User: The target is methylmalonyl-CoA epimerase from Bacteria candidate phyla.

Target sequence: MKLHHVGIAVQDMERALAPFRMLGLQESERGTMDNLAISMVQAGESRLEFLQPLGQGPVQRFLERRGAGIHHLAFATPDIEAALDRLKQQGAELIDKRPHRGFGGHLVAFIHPRSFAGLLVELVEVKQEGGSAIESETET

Starting nanobody, numbered sequentially along its chain like the target: EVQLVESGGGLVQTGDSLRLSCAASGSIFMADYMAWFRQAPGKQRELVARVYWFWDTDYADFAKVRFTISRDTAKQTVYLQMSSLRPEDTAVYYCAVSKNDTEYWGQGTQVTVSS

Backbone model:
Amino acid sequence: MKLHHVGIAVQDMERALAPFRMLGLQESERGTMDNLAISMVQAGESRLEFLQPLGQGPVQRFLERRGAGIHHLAFATPDIEAALDRLKQQGAELIDKRPHRGFGGHLVAFIHPRSFAGLLVELVEVKQEGGSAIESETET
Amino acid sequence: EVQLVESGGGLVQTGDSLRLSCAASGSIFMADYMAWFRQAPGKQRELVARVYWFWDTDYADFAKVRFTISRDTAKQTVYLQMSSLRPEDTAVYYCAVSKNDTEYWGQGTQVTVSS
């Protein structure tokens, strides 16, 4: 699996983005979903996902308890249901037993931090369909 | 748009156990918490227990030892396991979900504990 993005909880989107513009990193996408303002910043083959809560929810709870910082790591898989089944068989504790539509329309699911050394891990389904690129990561 | 249905209430004797269930319809993905509240006749509704999205929990002092909240994410269901029940636990028990600054409530399930 490849690292798809790093989710970062922030209090103020514009204050958070400014230092990354100083690194020459550009916002590629912005939107809202589920009481969150979300900005994606391309960083090589991976992305930074900035999350500013607009109201109550898990990201607001994270900010209250931990302050601003890295909220989660997300890994790309071509088949999220197969990946979840393998993790469950290996004893991982799933937060989401079934995938849901996330920002950008990808199917996503979270794994409990107890299974990943205290890190919140997300799986993101990225399917490879026809077209020109075949460089997607595949695991057997 | 979230709808909640409680079940598992009933009449029991002091010392008995009950498990309450609350099933959610509609999406609760990234909900802040699911919770159980109770309201006895003539009293204000009070928190019993709450489970957050990451499975952190809060309990009222009266519930800490005797009650356990848990969830089954595949079924979108939250449970309250109640043990060592006492007559003062007699109340209507309500399920709640908080998502996107909206609290959703079930209709309640009656728990009656006789001596």
């Amino acid at each position: 699996m490849k690292l798809h993005h790093v989710g970062i909880a922030v209090q103020d989107m514009e204050r958070a983005l400014a230092p990354f513009r100083m690194l020459g990193l550009q916002e590629s996408e912005r939107g809202t979903m589920d009481n969150l303002a979300i900005s994606m910043v391309q960083a090589g083959e991976s992305r930074l996902e900035f999350l500013q809560p607009l109201g109550q929810g898990p990201v607001q709870r994270f900010l209250e308890r931990r302050g601003a910082g890295i909220h989660h790591l997300a890994f790309a898989t071509p088949d999220i249901e197969a990946a979840l089944d393998r993790l469950k068989q290996q004893g991982a504790e799933l937060i989401d037993k079934r995938p849901h539509r996330g920002f950008g329309g990808h199917l996503v699911a979270f794994i409990h931090p107890r299974s990943f050394a205290g890190l919140l891990v997300e799986l993101v389904e990225v399917k490879q369909e026809g077209g020109s690129a075949i460089e997607s990561e595949t695991e057997t | 748009e979230v709808q909640l249905v409680e079940s598992g209430g009933g009449l029991v004797q002091t010392g008995d156990s009950l498990r309450l269930s609350c099933a959610a319809s509609g999406s609760i993905f990234m909900a802040d918490y699911m919770a159980w509240f109770r309201q006895a006749p003539g009293k204000q509704r009070e928190l019993v227990a709450r489970v957050y999205w990451f499975w952190d929990t809060d309990y009222a002092d009266f519930a800490k030892v005797r009650f356990t909240i848990s969830r089954d994410t595949a079924k979108q269901t939250v449970y309250l396991q109640m043990s060592s029940l006492r007559p003062e636990d007699t109340a209507v028990y309500y399920c709640a979900v908080s998502k996107n600054d909206t609290e959703y409530w079930g209709q309640g399930t009656q728990v009656t504990v006789s001596s």

Every structure and binding change discussed here is a computational prediction, not an experimental observation.

What does Met30Gly + Asp101Asn do to the nanobody?

Reply: Met30 rests against the target's Pro58, while Asp101 hydrogen-bonds to target Asn35 and the Gln56 backbone. The variant scores below the starting design, which remains the parent. No reliable bound structure emerges, so the cost could lie in the lost methionine packing, the lost charge or both.

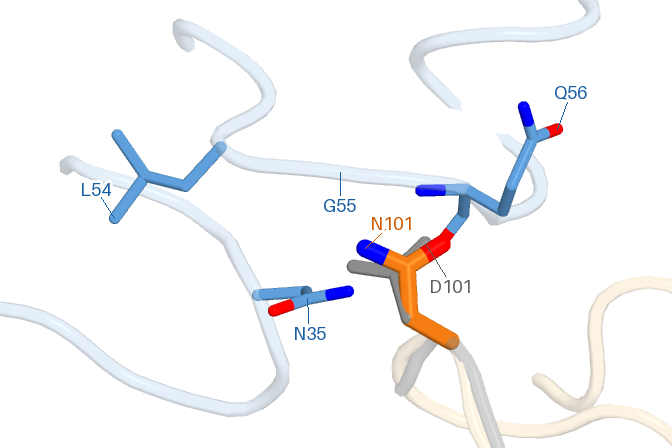
Asp101Asn is overlaid on the parent's pose, with the old side chain gray, the new one orange, and target Asn35, Leu54, Gly55 and Gln56 blue. Dashes in these pictures mark polar contacts in a single prediction; the text follows the consensus of the predictions, so the two can differ.

User: What about Phe54Gln?

Reply: Phe54, in CDR2, lies against target Ile95 and Leu120. This variant is predicted to bind more tightly and becomes the parent. Gln54 hydrogen-bonds to target His71, makes a backbone hydrogen bond with His112 and touches Pro113, suggesting that the site rewards a polar partner. Nearby, binder Trp55 gains contact with target Arg61 and Phe62, while binder Asp56 loses its salt bridge to Arg65.

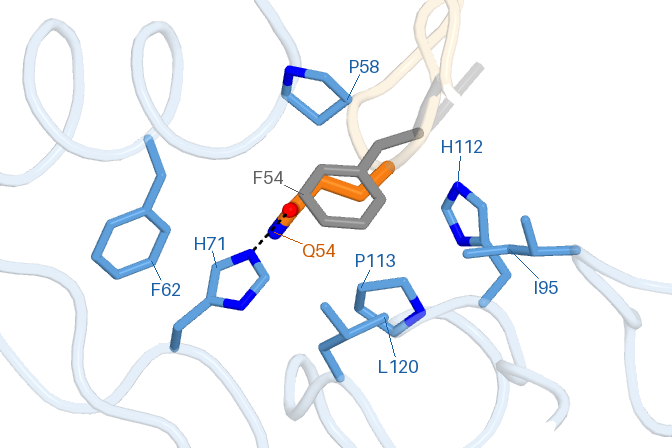
Phe54Gln is shown among target His71, Ile95, His112, Pro113 and Leu120.

User: How does Phe29Pro fare?

Reply: Phe29, in CDR1, contacts target His100. Proline is expected to hurt badly, and the binder cannot be placed with confidence. Its constrained backbone may distort the loop.

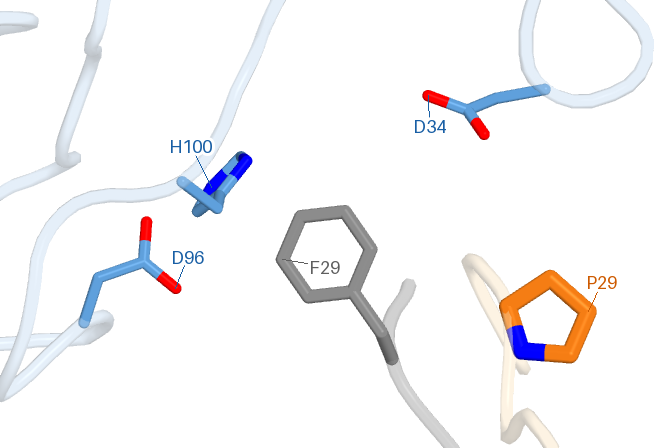
Phe29Pro is laid onto the parent's pose near target Asp34, Asp96 and His100.

User: And Trp55Tyr?

Reply: Trp55 spreads across target Arg61, Phe62, Arg65 and Arg66. The mutation is computed to be unfavorable. Tyrosine keeps only Arg61 and Arg65, and binder Gln54 loses its bond to His71. Despite some contacts gained elsewhere, the smaller ring probably covers too little of this helix.

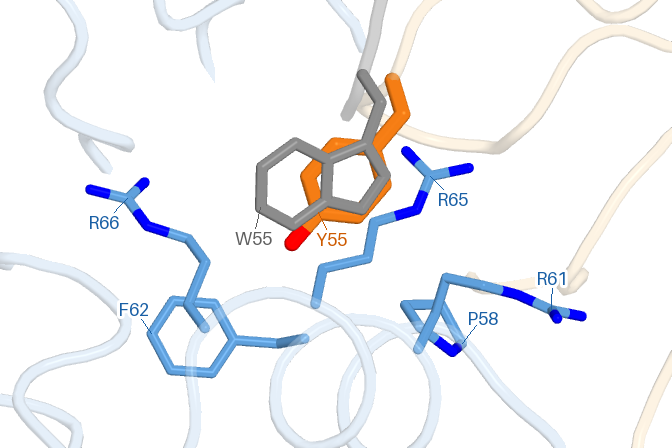
Trp55Tyr appears beside target Arg61, Phe62, Arg65 and Arg66.

User: What happens with Phe29Tyr + Asn100Leu?

Reply: Phe29 sits against target His100, and binder Asn100, in CDR3, only grazes target Asn35 and Gln56. The pair scores far below the parent. With no dependable pose, neither the added hydroxyl nor the hydrophobic leucine can be singled out.

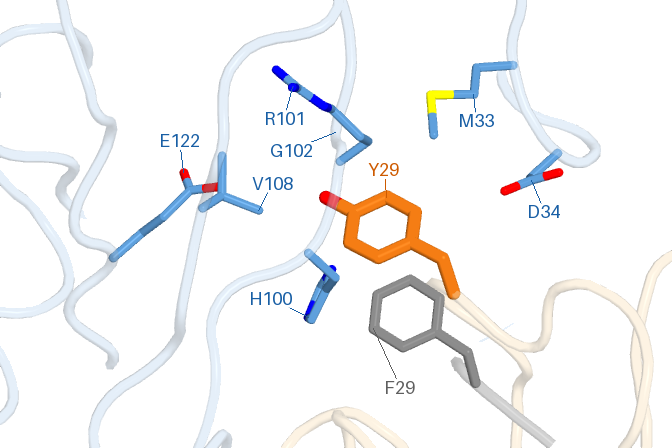
Phe29Tyr is shown with target Met33, Asp34, His100 and Val108.

User: What does Asp56Ser do?

Reply: In the parent, Asp56 of CDR2 forms a salt bridge with target Arg114. Serine is predicted to impair binding severely. The variant's placement is uncertain, but losing the negative charge opposite that arginine is a plausible cause.

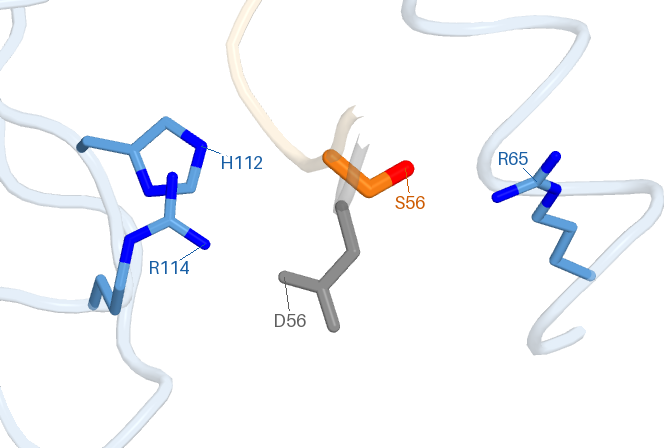
Asp56Ser is overlaid on the parent's pose by target Arg65, His112 and Arg114.

User: How about Phe29Ser + Trp53Phe?

Reply: Phe29 touches target His100, and Trp53 occupies a hydrophobic patch formed by target Pro58, Ile95, Phe110 and Leu120. This variant scores far above the parent, and both mutations are carried forward. Ser29 and Phe53 keep those same partners, and binder Met30 gains contact with Phe110. Smaller side chains may let the loops settle more comfortably, though the contacts change little and the credit cannot be divided.

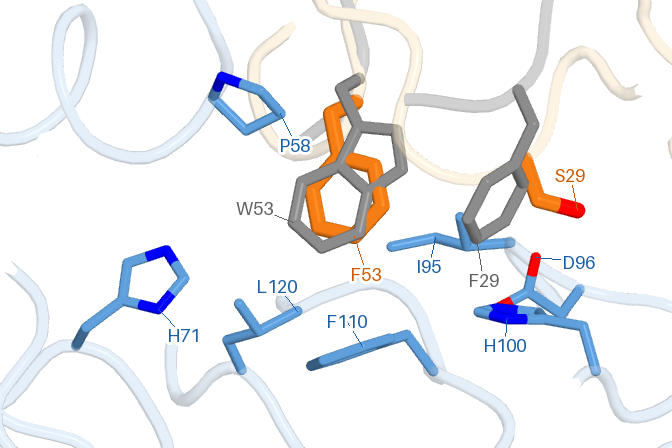
Phe29Ser + Trp53Phe is shown with target Pro58, Ile95, His100, Phe110 and Leu120.

User: What is the effect of Asp56Pro?

Reply: Asp56 still pairs with target Arg114. Proline is computed to be strongly unfavorable, and no trustworthy pose results. It removes the charge and may also strain CDR2.

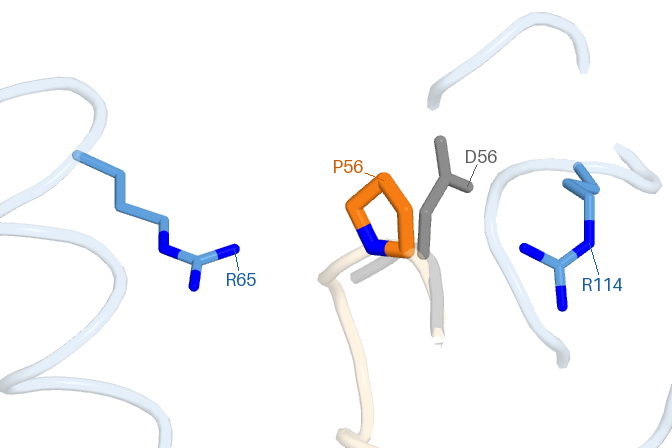
Asp56Pro is laid onto the parent's pose beside target Arg65 and Arg114.

User: And Asp56Glu?

Reply: This lengthens the side chain that bridges to target Arg114. The variant is predicted to bind much more weakly, with its position on the target unresolved. Since glutamate keeps the charge, aspartate's shorter reach or its influence on loop shape seems to matter too.

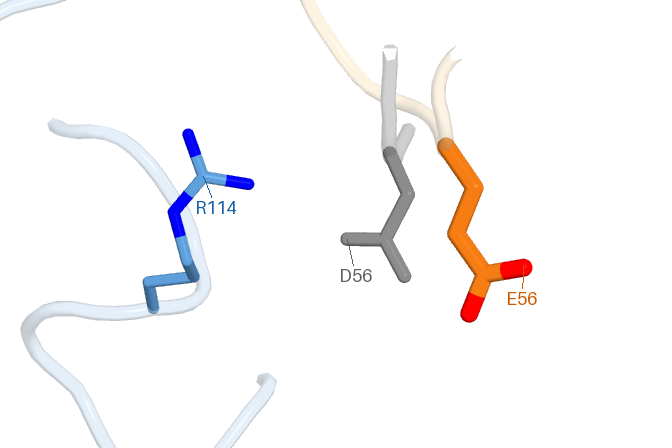
Asp56Glu is shown with target Arg114.

User: What comes of Ser29Phe + Asp32Tyr?

Reply: Ser29 touches target His100, while Asp32, also in CDR1, lies against target Gly57 and forms a salt bridge with Arg61. Together the mutations are expected to hurt considerably. Phe29 reaches target Asp96, His100, Val108 and Phe110, and Tyr32 meets Gln56, Gly57 and Arg61. However, the salt bridge disappears, binder Gln54 loses its bond to His71, and binder Trp55 leaves Arg61 and Phe62. The added bulk may trade specific interactions for less useful packing.

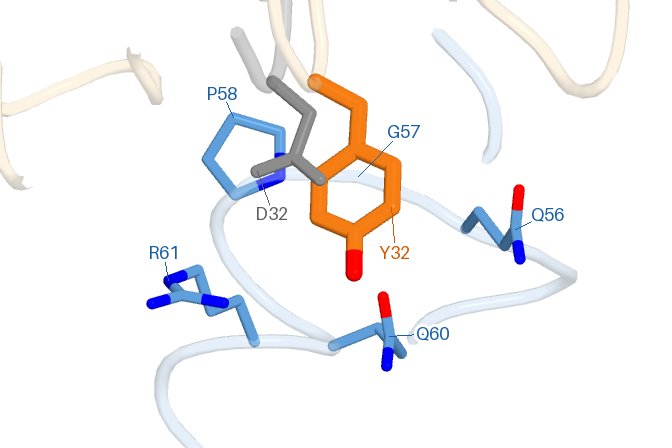
Asp32Tyr appears near target Gln56, Gly57, Pro58 and Arg61.

User: How does Phe53Lys compare with the parent?

Reply: Phe53 nestles among target Pro58, Ile95, Phe110 and Leu120. Lysine scores far below it and yields no convincing complex. Burying a charge among these nonpolar groups is probably costly.

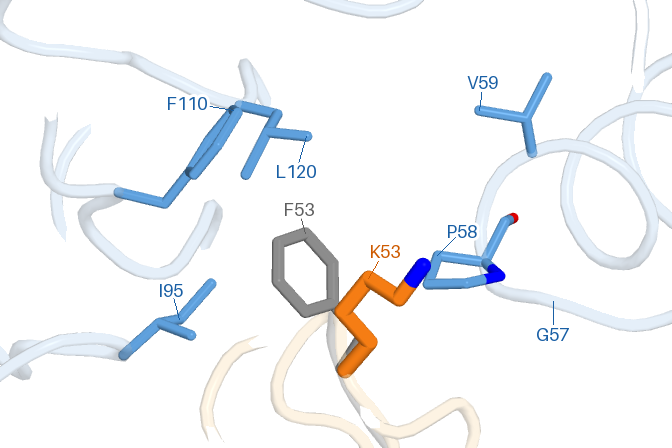
Phe53Lys is overlaid on the parent's pose among target Pro58, Ile95, Phe110 and Leu120.

User: What about Met30His?

Reply: Met30 now contacts target Asp34, His100 and Phe110. Histidine is predicted to impair binding sharply. Its contacts cannot be assigned reliably, but a rigid polar ring may fit poorly where a flexible hydrophobic chain can adapt.

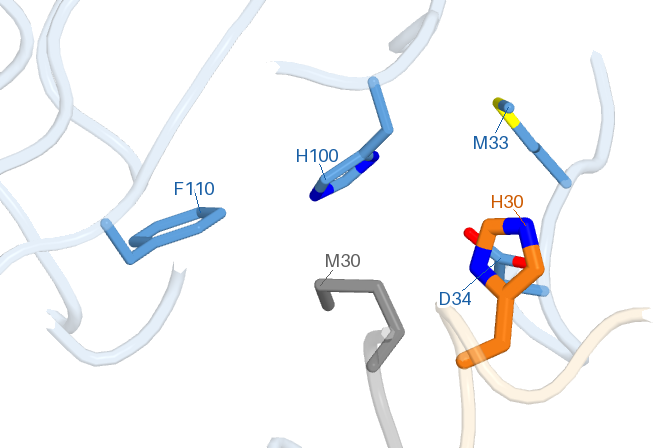
Met30His is laid onto the parent's pose near target Met33, Asp34, His100 and Phe110.

User: What does Phe53Trp + Trp55Gly do?

Reply: Phe53 covers the target's hydrophobic patch, and Trp55 lies along target Arg61, Phe62, Arg65 and Arg66. The variant is predicted to bind more weakly. Trp53 reaches the same patch, but Gly55 makes no lasting contact. Binder Gln54 also loses its bond to target His71, and binder Asp56 switches from Arg114 to Arg65. Uncovering the helix is a likely contributor, although the two mutations are not separated here.

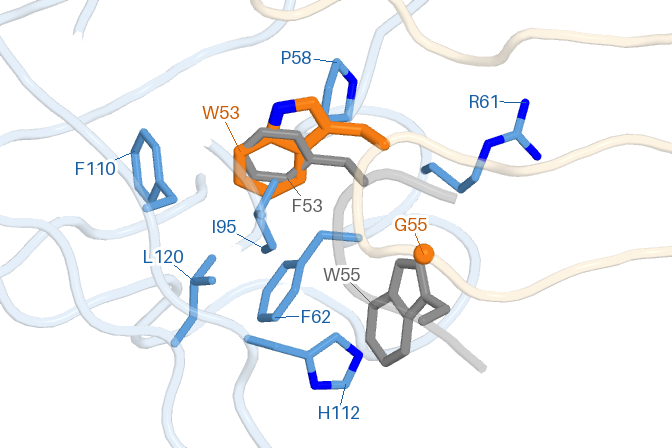
Phe53Trp + Trp55Gly is shown with target Pro58, Arg61, Phe62, Ile95 and Phe110.

User: And Tyr52Trp?

Reply: Tyr52, in CDR2, leans on target Arg61. Tryptophan is computed to be favorable, so this variant becomes the parent. Trp52 keeps Arg61 and adds Arg65, probably because its broader ring offers more surface to the long arginine side chains.

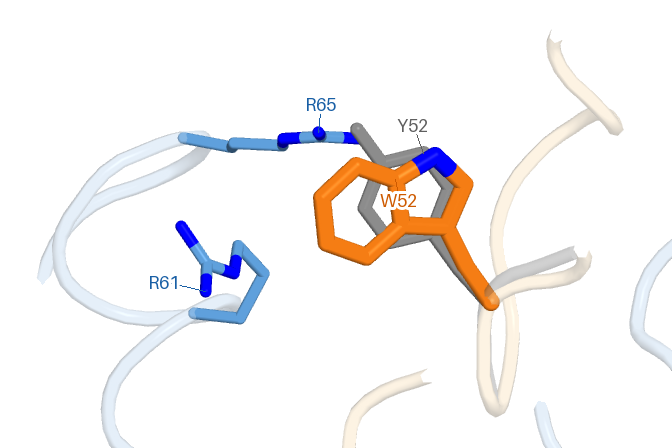
Tyr52Trp appears beside target Arg61 and Arg65.

User: What happens with Gln54Phe?

Reply: Gln54 hydrogen-bonds with target His71 and His112 and touches Pro113 and Leu120. Restoring phenylalanine is expected to hurt greatly, and it leaves the pose in doubt. Phenylalanine cannot replace the side-chain bond to His71, which fits the earlier gain from glutamine.

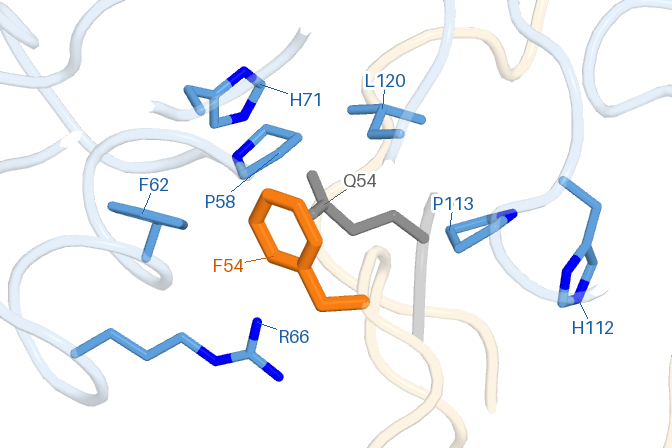
Gln54Phe is shown among target His71, His112, Pro113 and Leu120.

User: How does Asp32Tyr fare on its own?

Reply: Asp32 contacts target Gly57 and pairs with the charge of Arg61. The variant scores far below the parent and has no well-defined pose. Tyrosine is thus unfavorable even without Phe29, plausibly through the lost salt bridge or its own bulk.

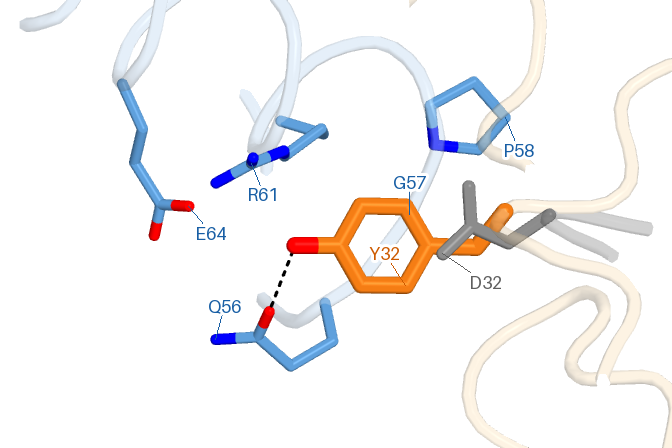
Asp32Tyr is shown with target Gln56, Gly57, Arg61 and Glu64.

User: And Asp32Ala?

Reply: This replaces the same partner of target Gly57 and Arg61 with a small neutral residue. Binding is predicted to be much weaker, again without a reliable structure. As both small and large replacements do poorly, the missing carboxylate is a likelier explanation than crowding alone.

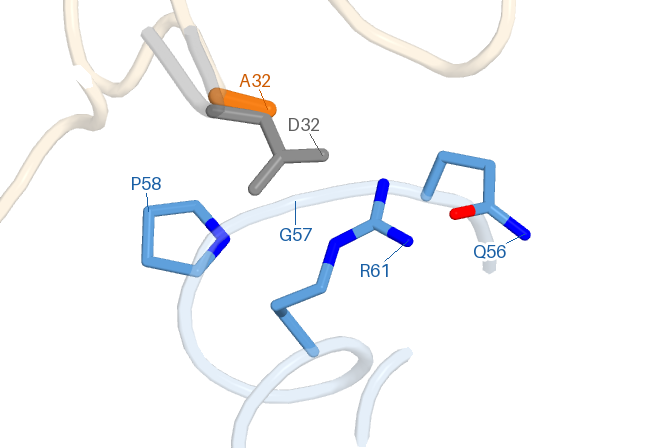
Asp32Ala is overlaid on the parent's pose by target Gln56, Gly57, Pro58 and Arg61.

User: What about Gln54Arg + Asp101Trp?

Reply: Gln54 bonds with target His71 and His112, while Asp101, in CDR3, bonds with target Asn35 and the Gln56 backbone and touches Gly55. The combination is computed to be highly unfavorable. The nanobody adopts a different pose, in which Arg54 has no stable partner and Trp101 lies against target Phe103, Gly104 and Gly105, its backbone hydrogen-bonded to that of target Thr32. Replacing both polar anchors may undo the original arrangement, though either mutation could be responsible.

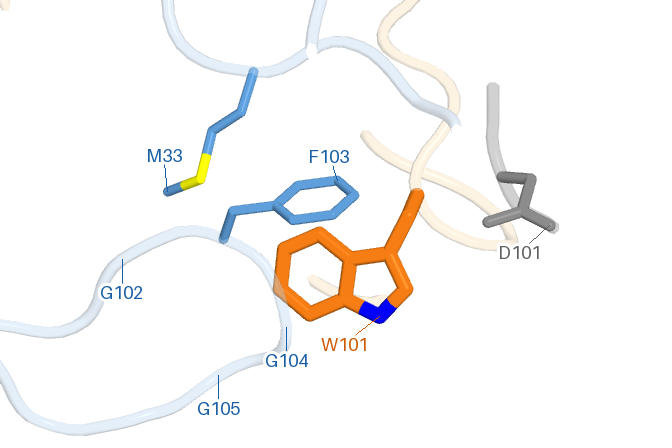
Asp101Trp is shown with the parent laid onto the new pose, near target Met33, Phe103, Gly104 and Gly105.

User: Which design is best overall?

Reply: The best carries Phe29Ser + Tyr52Trp + Trp53Phe + Phe54Gln. It is predicted to bind far more tightly than the starting nanobody, and its interface is modelled with confidence.

Final sequence: EVQLVESGGGLVQTGDSLRLSCAASGSISMADYMAWFRQAPGKQRELVARVWFQWDTDYADFAKVRFTISRDTAKQTVYLQMSSLRPEDTAVYYCAVSKNDTEYWGQGTQVTVSS

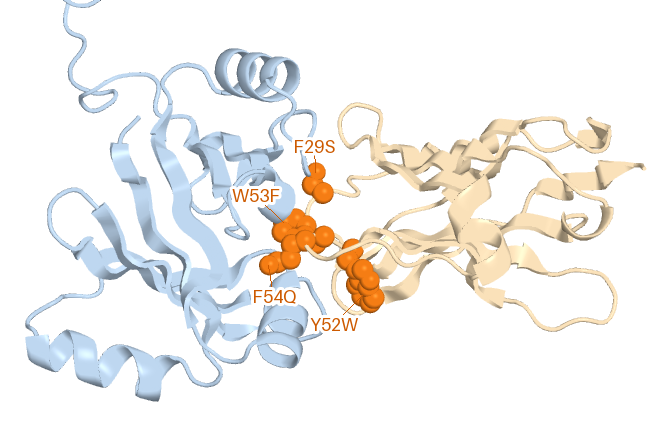
The whole final complex shows the target in pale blue and the binder in pale orange, with side chains that differ from the start as orange spheres.

User: What does this target want from a binder?

Reply: The predictions favor a CDR2 that combines aromatic packing with well-placed polar groups. Tryptophans at binder positions 52 and 55 cover the target's arginine-rich helix around Arg61 and Arg65. Binder Phe53 suits the hydrophobic patch of Pro58, Ile95, Phe110 and Leu120, and binder Gln54 supplies a hydrogen bond to His71.

Around that core, they favor aspartates at binder positions 32 and 56, facing target Arg61 and Arg114, and a flexible methionine at 30 near target Phe110. A small serine at 29 and a hydrogen-bonding aspartate at 101 also belong to the best design, though the support for each comes from paired mutations. Binder framework residues 71 to 74 add contacts with target Ile95, Lys97 and Arg98, but their importance is untested.

The predictions disfavor lysine in the hydrophobic patch, phenylalanine at binder position 54, a smaller residue at 55, proline at 29 and histidine at 30. They also argue against removing the charge at 32 or replacing Asp56, even with glutamate.